# Shaping a nanobody against a type III secretion protein

A lone phenylalanine stands out among the mostly charged residues of a helical site on our target, a type III secretion protein from Alphaproteobacteria. What should a nanobody offer such a surface?

Target sequence: MKIDPRKLKRAQLLERIRTVERSRSALAASEAEATRRRLFGVAERTRSLARHYARQDDAMTGTDLRGAKAMQDQLQQLCALSEQHAEEAEQRSDATMDELASAERRMRRAEEDRRSLARAIVADLER

Starting nanobody: DVQLQASGGGSVQAGGSLRLSCVASQNISSFFSVGWYRQVPGSQRERVALISRLGIKYAGSVEGRFTISRDNAKNSIYLQMNNLKPEDSAVYYCRAVNQYYYWGQGTQVTVSS

Structure prediction before any mutation:
């Protein structure tokens, strides 16, 4: 009994393609996670700064209060922007992690298909 | 070292309701975001609901039917699921995020037609 050698060659090729796809997805996920961590740090530091100046307002009077209010408004705006960027980075990191998980499943299936075909060839040789 | 424990899953008829709970081992107010995700075997994990400092977001398929909430005093995150449909059947996971991602154990939700 002879198994078509083109089937095994095709299975090996598909497995290599899926392995390359998984590697690219892993790189994208790593880059997205690094960006997320950086932007979370920025957002946390900006929020901490905004909270610090909000407490300073309790001790101010008169024209000092007007200047402090303007700066607090600007810091609140920067805090909102930095938190928006952090959330966008979180969503992208989630998406790249989902793509990596999918690529790993496709790679594992291609590996299993190739191995099953290889075992069938060996079994034919051992009759 | 953060642990999340999800519970409240089960079987319910279409149109029914379930309430999922997730208890954190530390103060949930310290997280940037908390949320619920779901996964059907063979499919990608889907975000269902999120609480972040920018507010609450829902997946379009569940908006108006599901409500996410949190109770900081109990370190708990909830998902109230109303008017359940068979396509809501999945394993549901809670997640909390700070510098790292923390995932809860899944809880199975099965909706019968």
């Amino acid at each position: 009994m002879k198994i078509d050698p083109r089937k095994l060659k095709r299975a090996q090729l598909l497995e290599r393609i899926r392995t390359v796809e998984r590697s690219r997805s892993a790189l994208a996920a790593s880059e997205a996670e690094a960006t997320r961590r950086r932007l979370f740090g920025v957002a946390e530091r900006t929020r901490s700064l905004a909270r610090h100046y909000a407490r300073q307002d309790d001790a101010m009077t008169g024209t000092d209060l007007r200047g402090a209010k303007a700066m607090q408004d600007q810091l609140q705006q920067l805090c909102a922007l930095s938190e928006q960027h952090a959330e966008e980075a979180e969503q992208r990191s989630d998406a790249t992690m989902d793509e990596l998980a999918s690529a790993e499943r496709r790679m594992r299936r291609a590996e299993e298909d190739r191995r099953s075909l290889a075992r069938a060839i060996v079994a034919d040789l051992e009759r | 070292d953060v642990q999340l424990q999800a519970s409240g899953g089960g079987s319910v008829q279409a149109g029914g309701s379930l309430r999922l709970s997730c208890v954190a081992s530390q103060n949930i107010s310290s997280f940037f975001s908390v949320g619920w995700y779901r996964q059907v075997p063979g499919s990608q994990r889907e975000r269902v609901a999120l609480i972040s400092r920018l507010g609450i977001k829902y997946a379009g398929s569940v908006e108006g039917r599901f409500t996410i909430s949190r109770d900081n005093a109990k370190n708990s995150i909830y998902l109230q699921m109303n008017n359940l449909k068979p396509e809501d059947s999945a394993v549901y996971y809670c997640r909390a995020v700070n510098q790292y991602y923390y995932w809860g154990q899944g809880t199975q939700v099965t909706v019968s037609s």

Every structure and outcome here comes from computational prediction, and none has been confirmed by experiment. Numbering is sequential along each chain, without an antibody scheme. Replacements are always in the binder, and the residues they contact are the target's. Each mutant is built on and compared with the reference, the best design so far.

## F to W at position 32, Y to F at position 101

Q: In CDR1, F32 rests against F40, E83 and A86. In CDR3, Y101 lies on R36 and hydrogen-bonds to D94. What if one ring grows and the other loses its hydroxyl?

A: The pair is predicted to be deleterious, leaving no reliable pose. Crowding or the missing hydroxyl could be responsible.

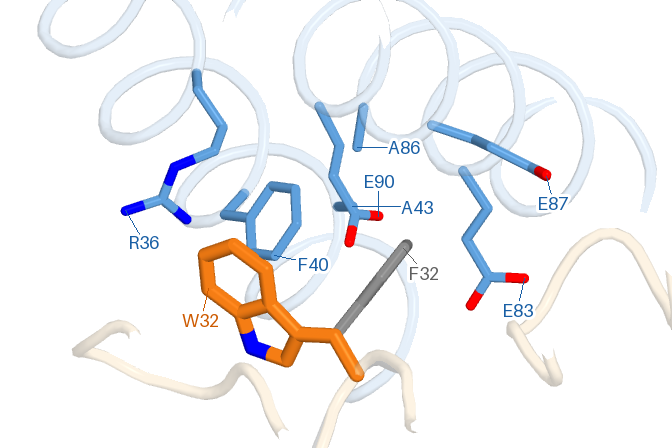
F to W at position 32 on the reference pose near F40, E83 and A86, with the old side chain gray, the new orange and target residues blue. The close-ups each come from a single predicted structure, whose polar contacts are dashed; some don't hold up in repeat predictions, and the text doesn't count them.

## L to V at position 54

Q: L54 in CDR2 touches Q84 and E87. How does a shorter side chain fare?

A: The modelled interaction gets much stronger, and this mutant becomes the reference. V54 keeps both contacts and adds E83, although the binder's Q44 stops packing against D98. Compact valine probably lets the loop sit closer to the helix.

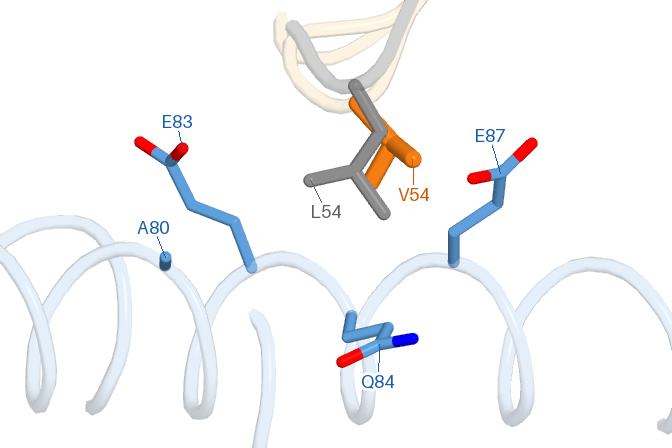
L to V at position 54 beside E83, Q84 and E87.

## V to N at position 54, N to Q at position 98

Q: V54 covers E83, Q84 and E87, while the backbone of N98 bonds to R36. Do these amides suit them?

A: Computed binding drops sharply, with no dependable pose. Asparagine may pack less well than valine, but either replacement could be the cause.

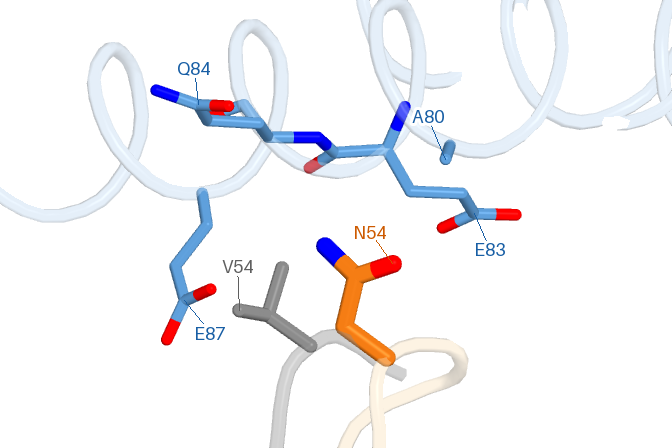
V to N at position 54 with E83, Q84 and E87.

## F to Q at position 32, Y to N at position 101

Q: In this reference, F32 touches F40, and Y101 lies on R36 while bonding to S93. Can amides stand in for both rings?

A: The exchange is predicted to be neutral, so the reference stays. Q32 touches F40 and hydrogen-bonds to E90 and the A86 backbone, whereas N101 only grazes E33 and R36. The new bonds may offset losses, including the salt bridge from binder R53 to E44.

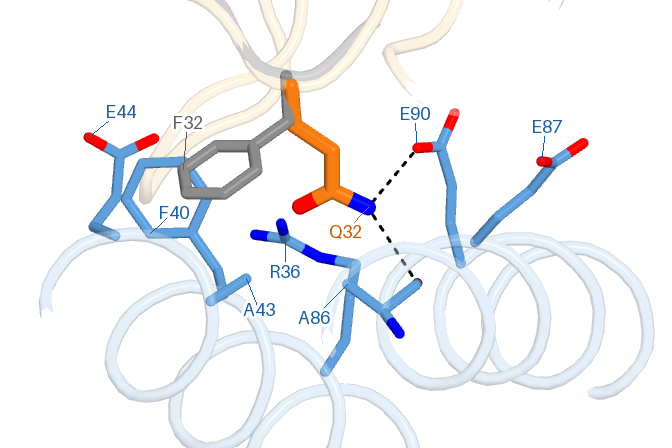
F to Q at position 32 among F40, A86 and E90.

## F to L at position 32

Q: Does the contact between F32 and F40 need a ring, or will leucine do?

A: Leucine is expected to reduce affinity greatly. It still touches F40 and adds A86, but binder R53 loses its bridge to E44 and binder V54 leaves E83. That bridge also vanishes in the neutral mutant, so the contacts explain the drop only partly.

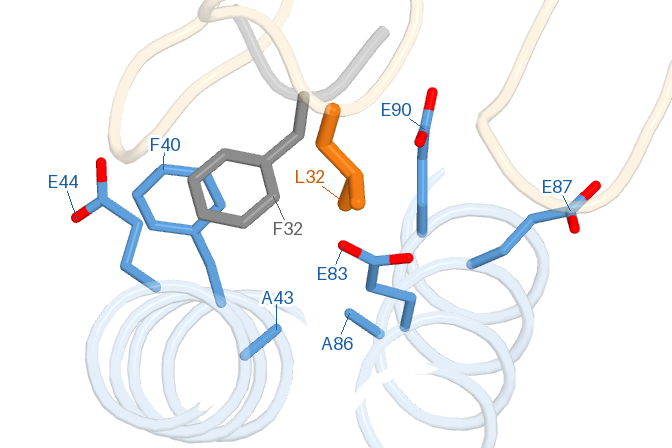
F to L at position 32 near F40 and A86.

## S to R at position 33, Q to R at position 99

Q: S33 hydrogen-bonds to E90, and the backbone of Q99 to R36. Does this largely acidic site welcome two arginines?

A: The modelled interface deteriorates severely, and no convincing pose emerges. Arginine may be too long for position 33, or repelled by the target's R36 and R37 at position 99.

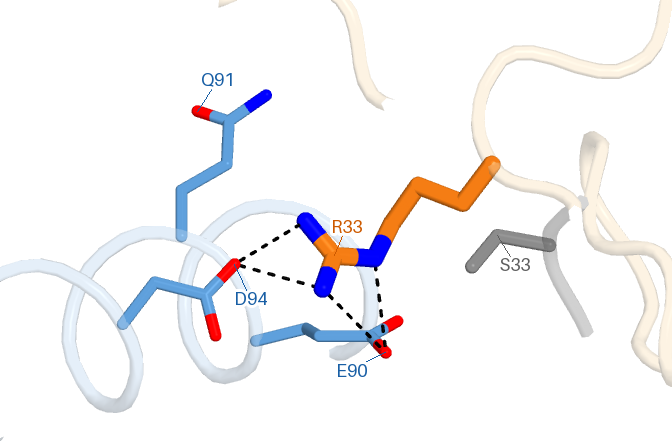
S to R at position 33 near E90, Q91 and D94.

## R to G at position 53, K to Y at position 57

Q: R53 bridges to E44 and touches E83 and the like-charged R47. K57 bridges to E87. What happens without these charges?

A: Computed binding falls steeply and the pose becomes uncertain. Removing two salt bridges and the packing at position 53 is a plausible cause.

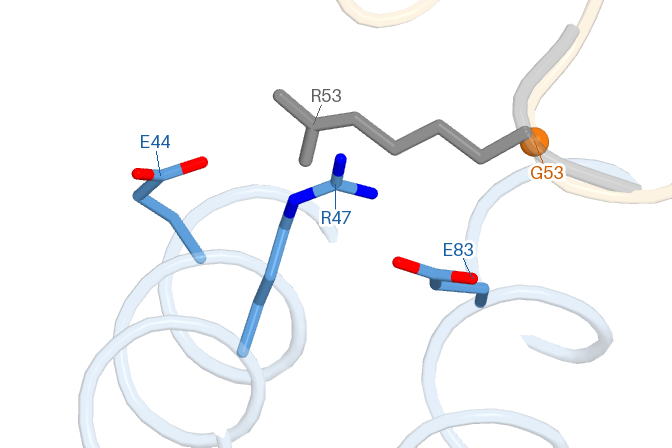
R to G at position 53 on the reference pose, with E44, R47 and E83.

## F to D at position 32, K to Q at position 57

Q: F32 meets F40, and K57 pairs with E87. What about an acid and a neutral amide?

A: This is predicted to be strongly deleterious, with no trustworthy pose. Both replacements make the binder more negative, which probably suits the glutamate-rich helix poorly.

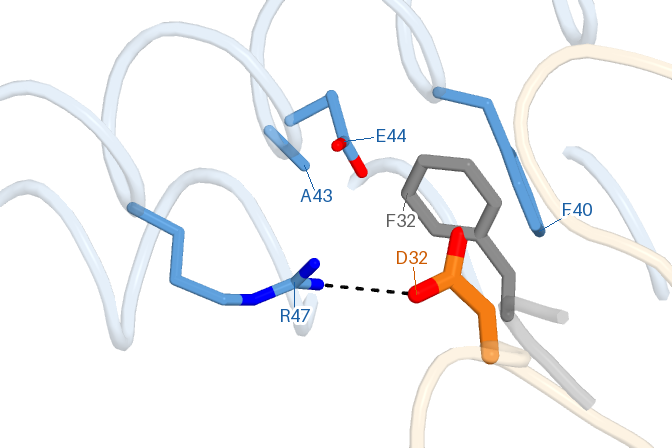
F to D at position 32 near F40, E44 and R47.

## Y to I at position 101

Q: Y101 lies on R36 and bonds to S93. Can isoleucine serve?

A: The modelled interaction gets weaker. I101 still touches R36 but cannot make the hydrogen bond, which suggests that tyrosine's polar tip is useful.

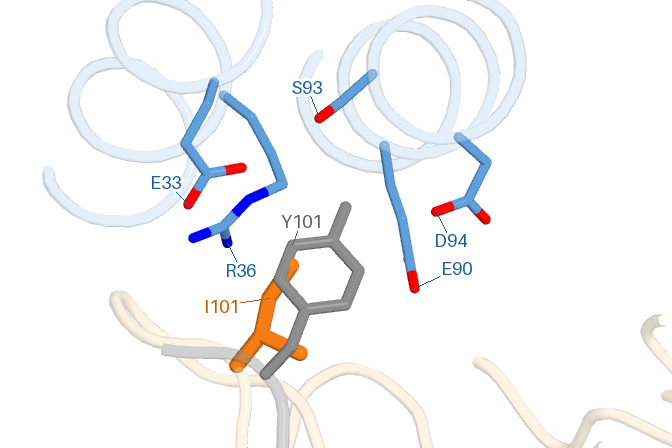
Y to I at position 101 near R36, S93 and D94.

## S to Y at position 33, L to R at position 50

Q: S33 bonds to E90, while L50 only brushes E87 and E90. Is there room for two larger residues?

A: A large loss of affinity is expected, and the complex cannot be placed with confidence. The two may compete for space near E90.

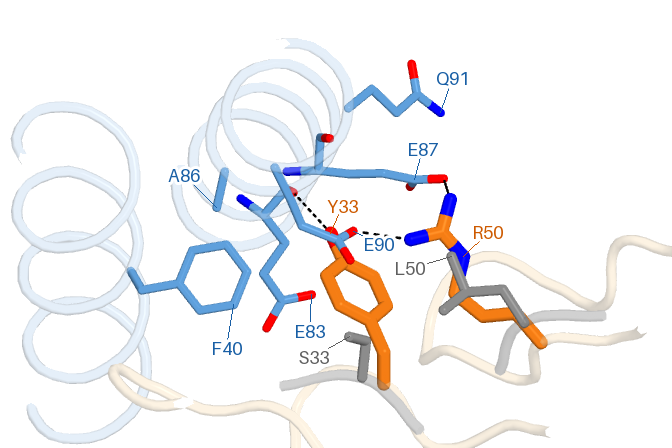
S to Y at position 33 and L to R at position 50 around E87 and E90.

## R to G at position 53, V to A at position 97

Q: R53 meets E44, R47 and E83, and V97 touches F40. What does trimming both do?

A: Computed binding goes far down, without a credible pose. Both mutants with G53 fare this way, hinting that the position needs a substantial side chain, though neither isolates it.

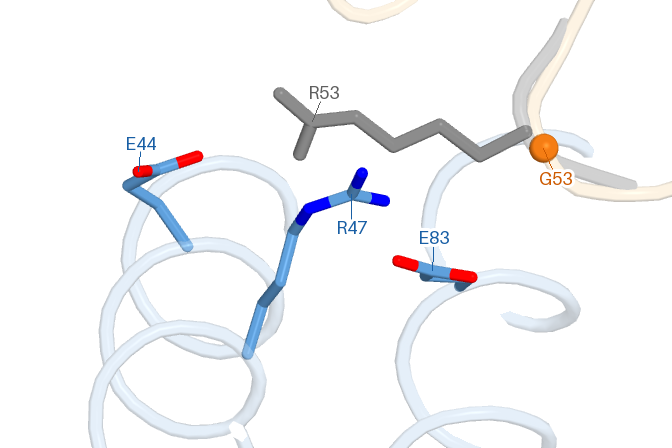
R to G at position 53, overlaid on the reference pose by E44, R47 and E83.

## F to Y at position 32, V to I at position 54

Q: F32 touches F40, and V54 touches E83, Q84 and E87. How much can one added hydroxyl and one added carbon matter?

A: The modelled interface deteriorates markedly, and no pose is reliable. A tight fit at either position could explain it.

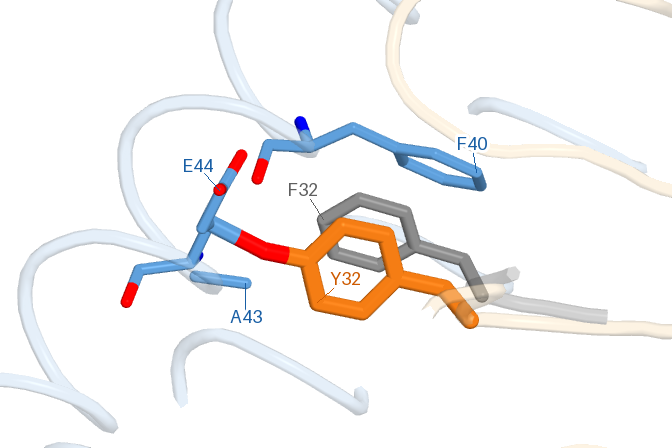
F to Y at position 32 beside F40, A43 and E44.

## L to Y at position 50, Q to Y at position 99

Q: L50 hardly reaches E87 and E90, and Q99 bonds to R36 through its backbone. What do two tyrosines bring?

A: They are expected to enhance affinity, and both enter the reference. Y50 packs against both glutamates and hydrogen-bonds to E90. Y99 keeps the backbone bond and lies against R37. These gains apparently outweigh a lost bond from binder Y37 to D94, though we cannot divide the credit.

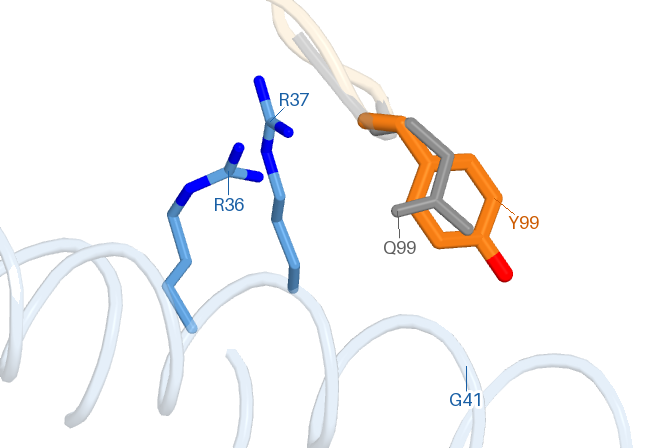
Q to Y at position 99 beside R36 and R37.

## Y to F at position 99

Q: Y99 lies on R37, with its backbone bonded to R36. Does its hydroxyl matter?

A: Computed binding goes down. The pose shifts, F99 lands among A43, E44, R47 and E83, and binder S52 loses its bond to E87. Tyrosine may favor the earlier arrangement, but no hydroxyl contact explains why.

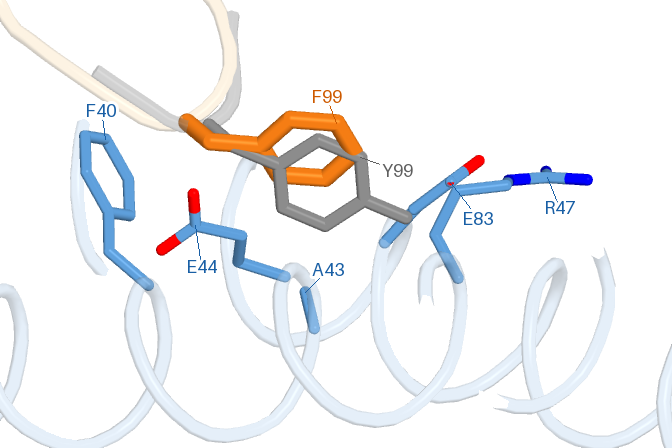
Y to F at position 99, with the old binder laid onto the new pose near A43, E44, R47 and E83.

## R to W at position 53, N to W at position 98

Q: R53 bridges to E44 and touches R47 and E83. N98 offers a backbone bond to R36. How do two tryptophans compare?

A: The pair is predicted to be beneficial and becomes the reference. W53 spreads over A43, E44, R47 and E83, giving up the salt bridge but ending the like-charge encounter with R47. W98 retains the backbone bond and adds F40 and E44. Broad rings probably suit the carbon stems of these charged residues, though neither replacement is tested alone.

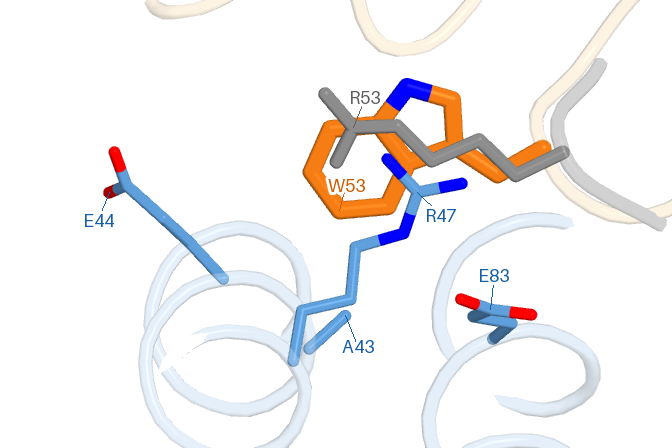
R to W at position 53 among A43, E44, R47 and E83.

## F to R at position 32, S to L at position 33

Q: F32 now touches F40, E83, A86 and E87, and S33 bonds to E90. Can arginine and leucine take over?

A: The modelled interaction gets far weaker, with no secure pose. Losing the ring, the serine's hydrogen bond or both may be responsible.

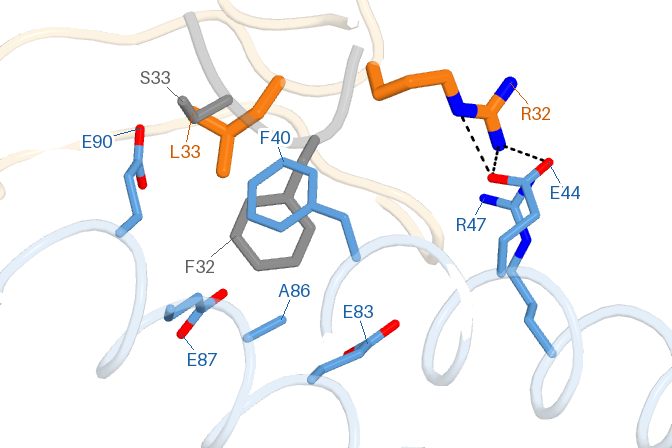
F to R at position 32 and S to L at position 33 near F40, E87 and E90.

## W to I at position 53, Y to F at position 99

Q: W53 spans A43, E44, R47 and E83, while Y99 lies on R37 and makes backbone bonds to R36 and R37. What about smaller nonpolar residues?

A: Predicted affinity falls heavily and the pose is unresolved. F99 is already unfavorable alone in an earlier reference, and isoleucine probably covers less surface than tryptophan.

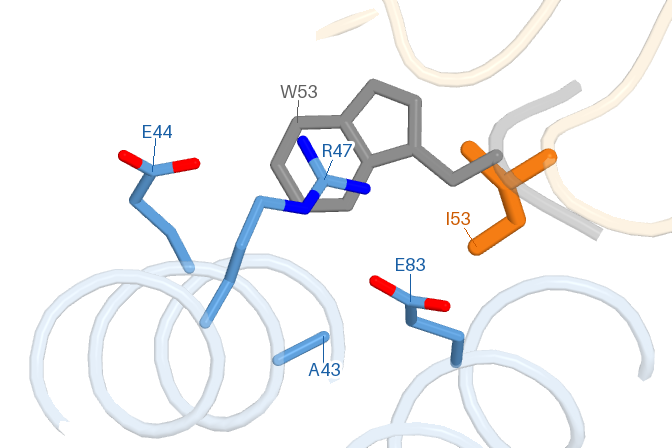
W to I at position 53 with A43, E44, R47 and E83.

## Y to L at position 50, W to R at position 53

Q: Y50 engages E87 and E90, and W53 covers A43, E44, R47 and E83. What if both revert to their starting residues?

A: The reversal is predicted to be highly deleterious. The pose shifts, L50 only skims D94, and R53 bridges to E87, while binder S33 and S52 lose their bonds to E90 and E87. Since L50 and R53 serve in earlier references, their value seems to depend on the accompanying CDR3.

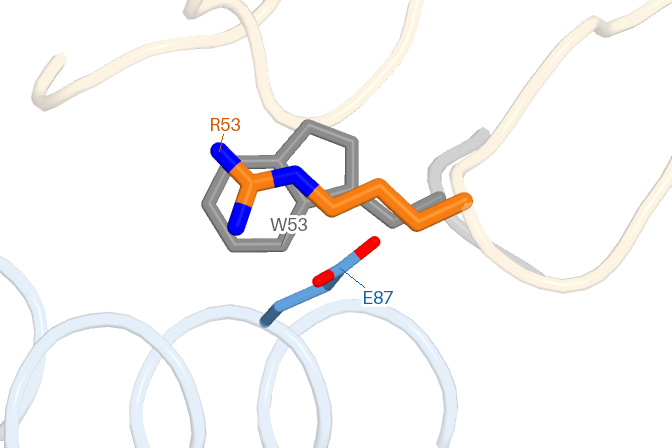
W to R at position 53 near E87, with the old binder laid onto the new pose.

## What this target wants

The best design carries Y50, W53, V54, W98 and Y99. Its modelled pose is confident, and its computed binding is far stronger than the start's.

Final nanobody: DVQLQASGGGSVQAGGSLRLSCVASQNISSFFSVGWYRQVPGSQRERVAYISWVGIKYAGSVEGRFTISRDNAKNSIYLQMNNLKPEDSAVYYCRAVWYYYYWGQGTQVTVSS

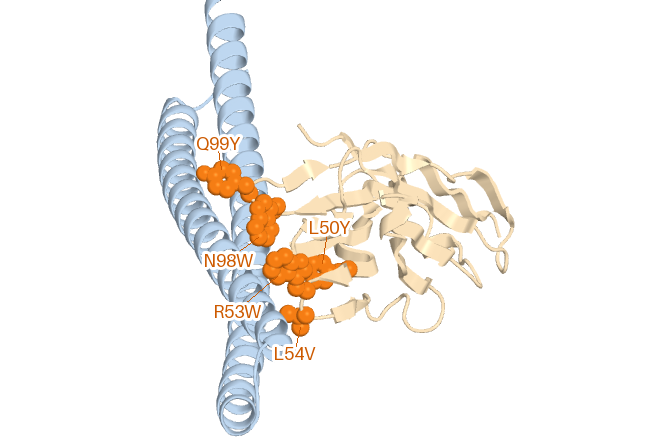
The whole final complex, with the target pale blue, the binder pale orange and changed side chains as orange spheres.

The predictions favor aromatic cover around the target's F40 and its charged neighbors. Binder F32, V97 and W98 surround F40, W53 spans A43, E44, R47 and E83, and Y99 and Y101 lie against R37 and R36. Compact V54, against E83 and E87, gives the clearest gain from a single replacement.

The favored design also supplies the target's acids with hydroxyls and positive charges. Binder S52 and K57 meet E87, binder S33, Y50 and R95 meet E90, and binder R95 and Y101 meet D94.

The predictions argue against leucine at position 32, phenylalanine at 99 and isoleucine at 101. With less certainty, because these come in pairs, they discourage bulk at 33, glycine or isoleucine at 53, charge at 32 and removal of the lysine at 57.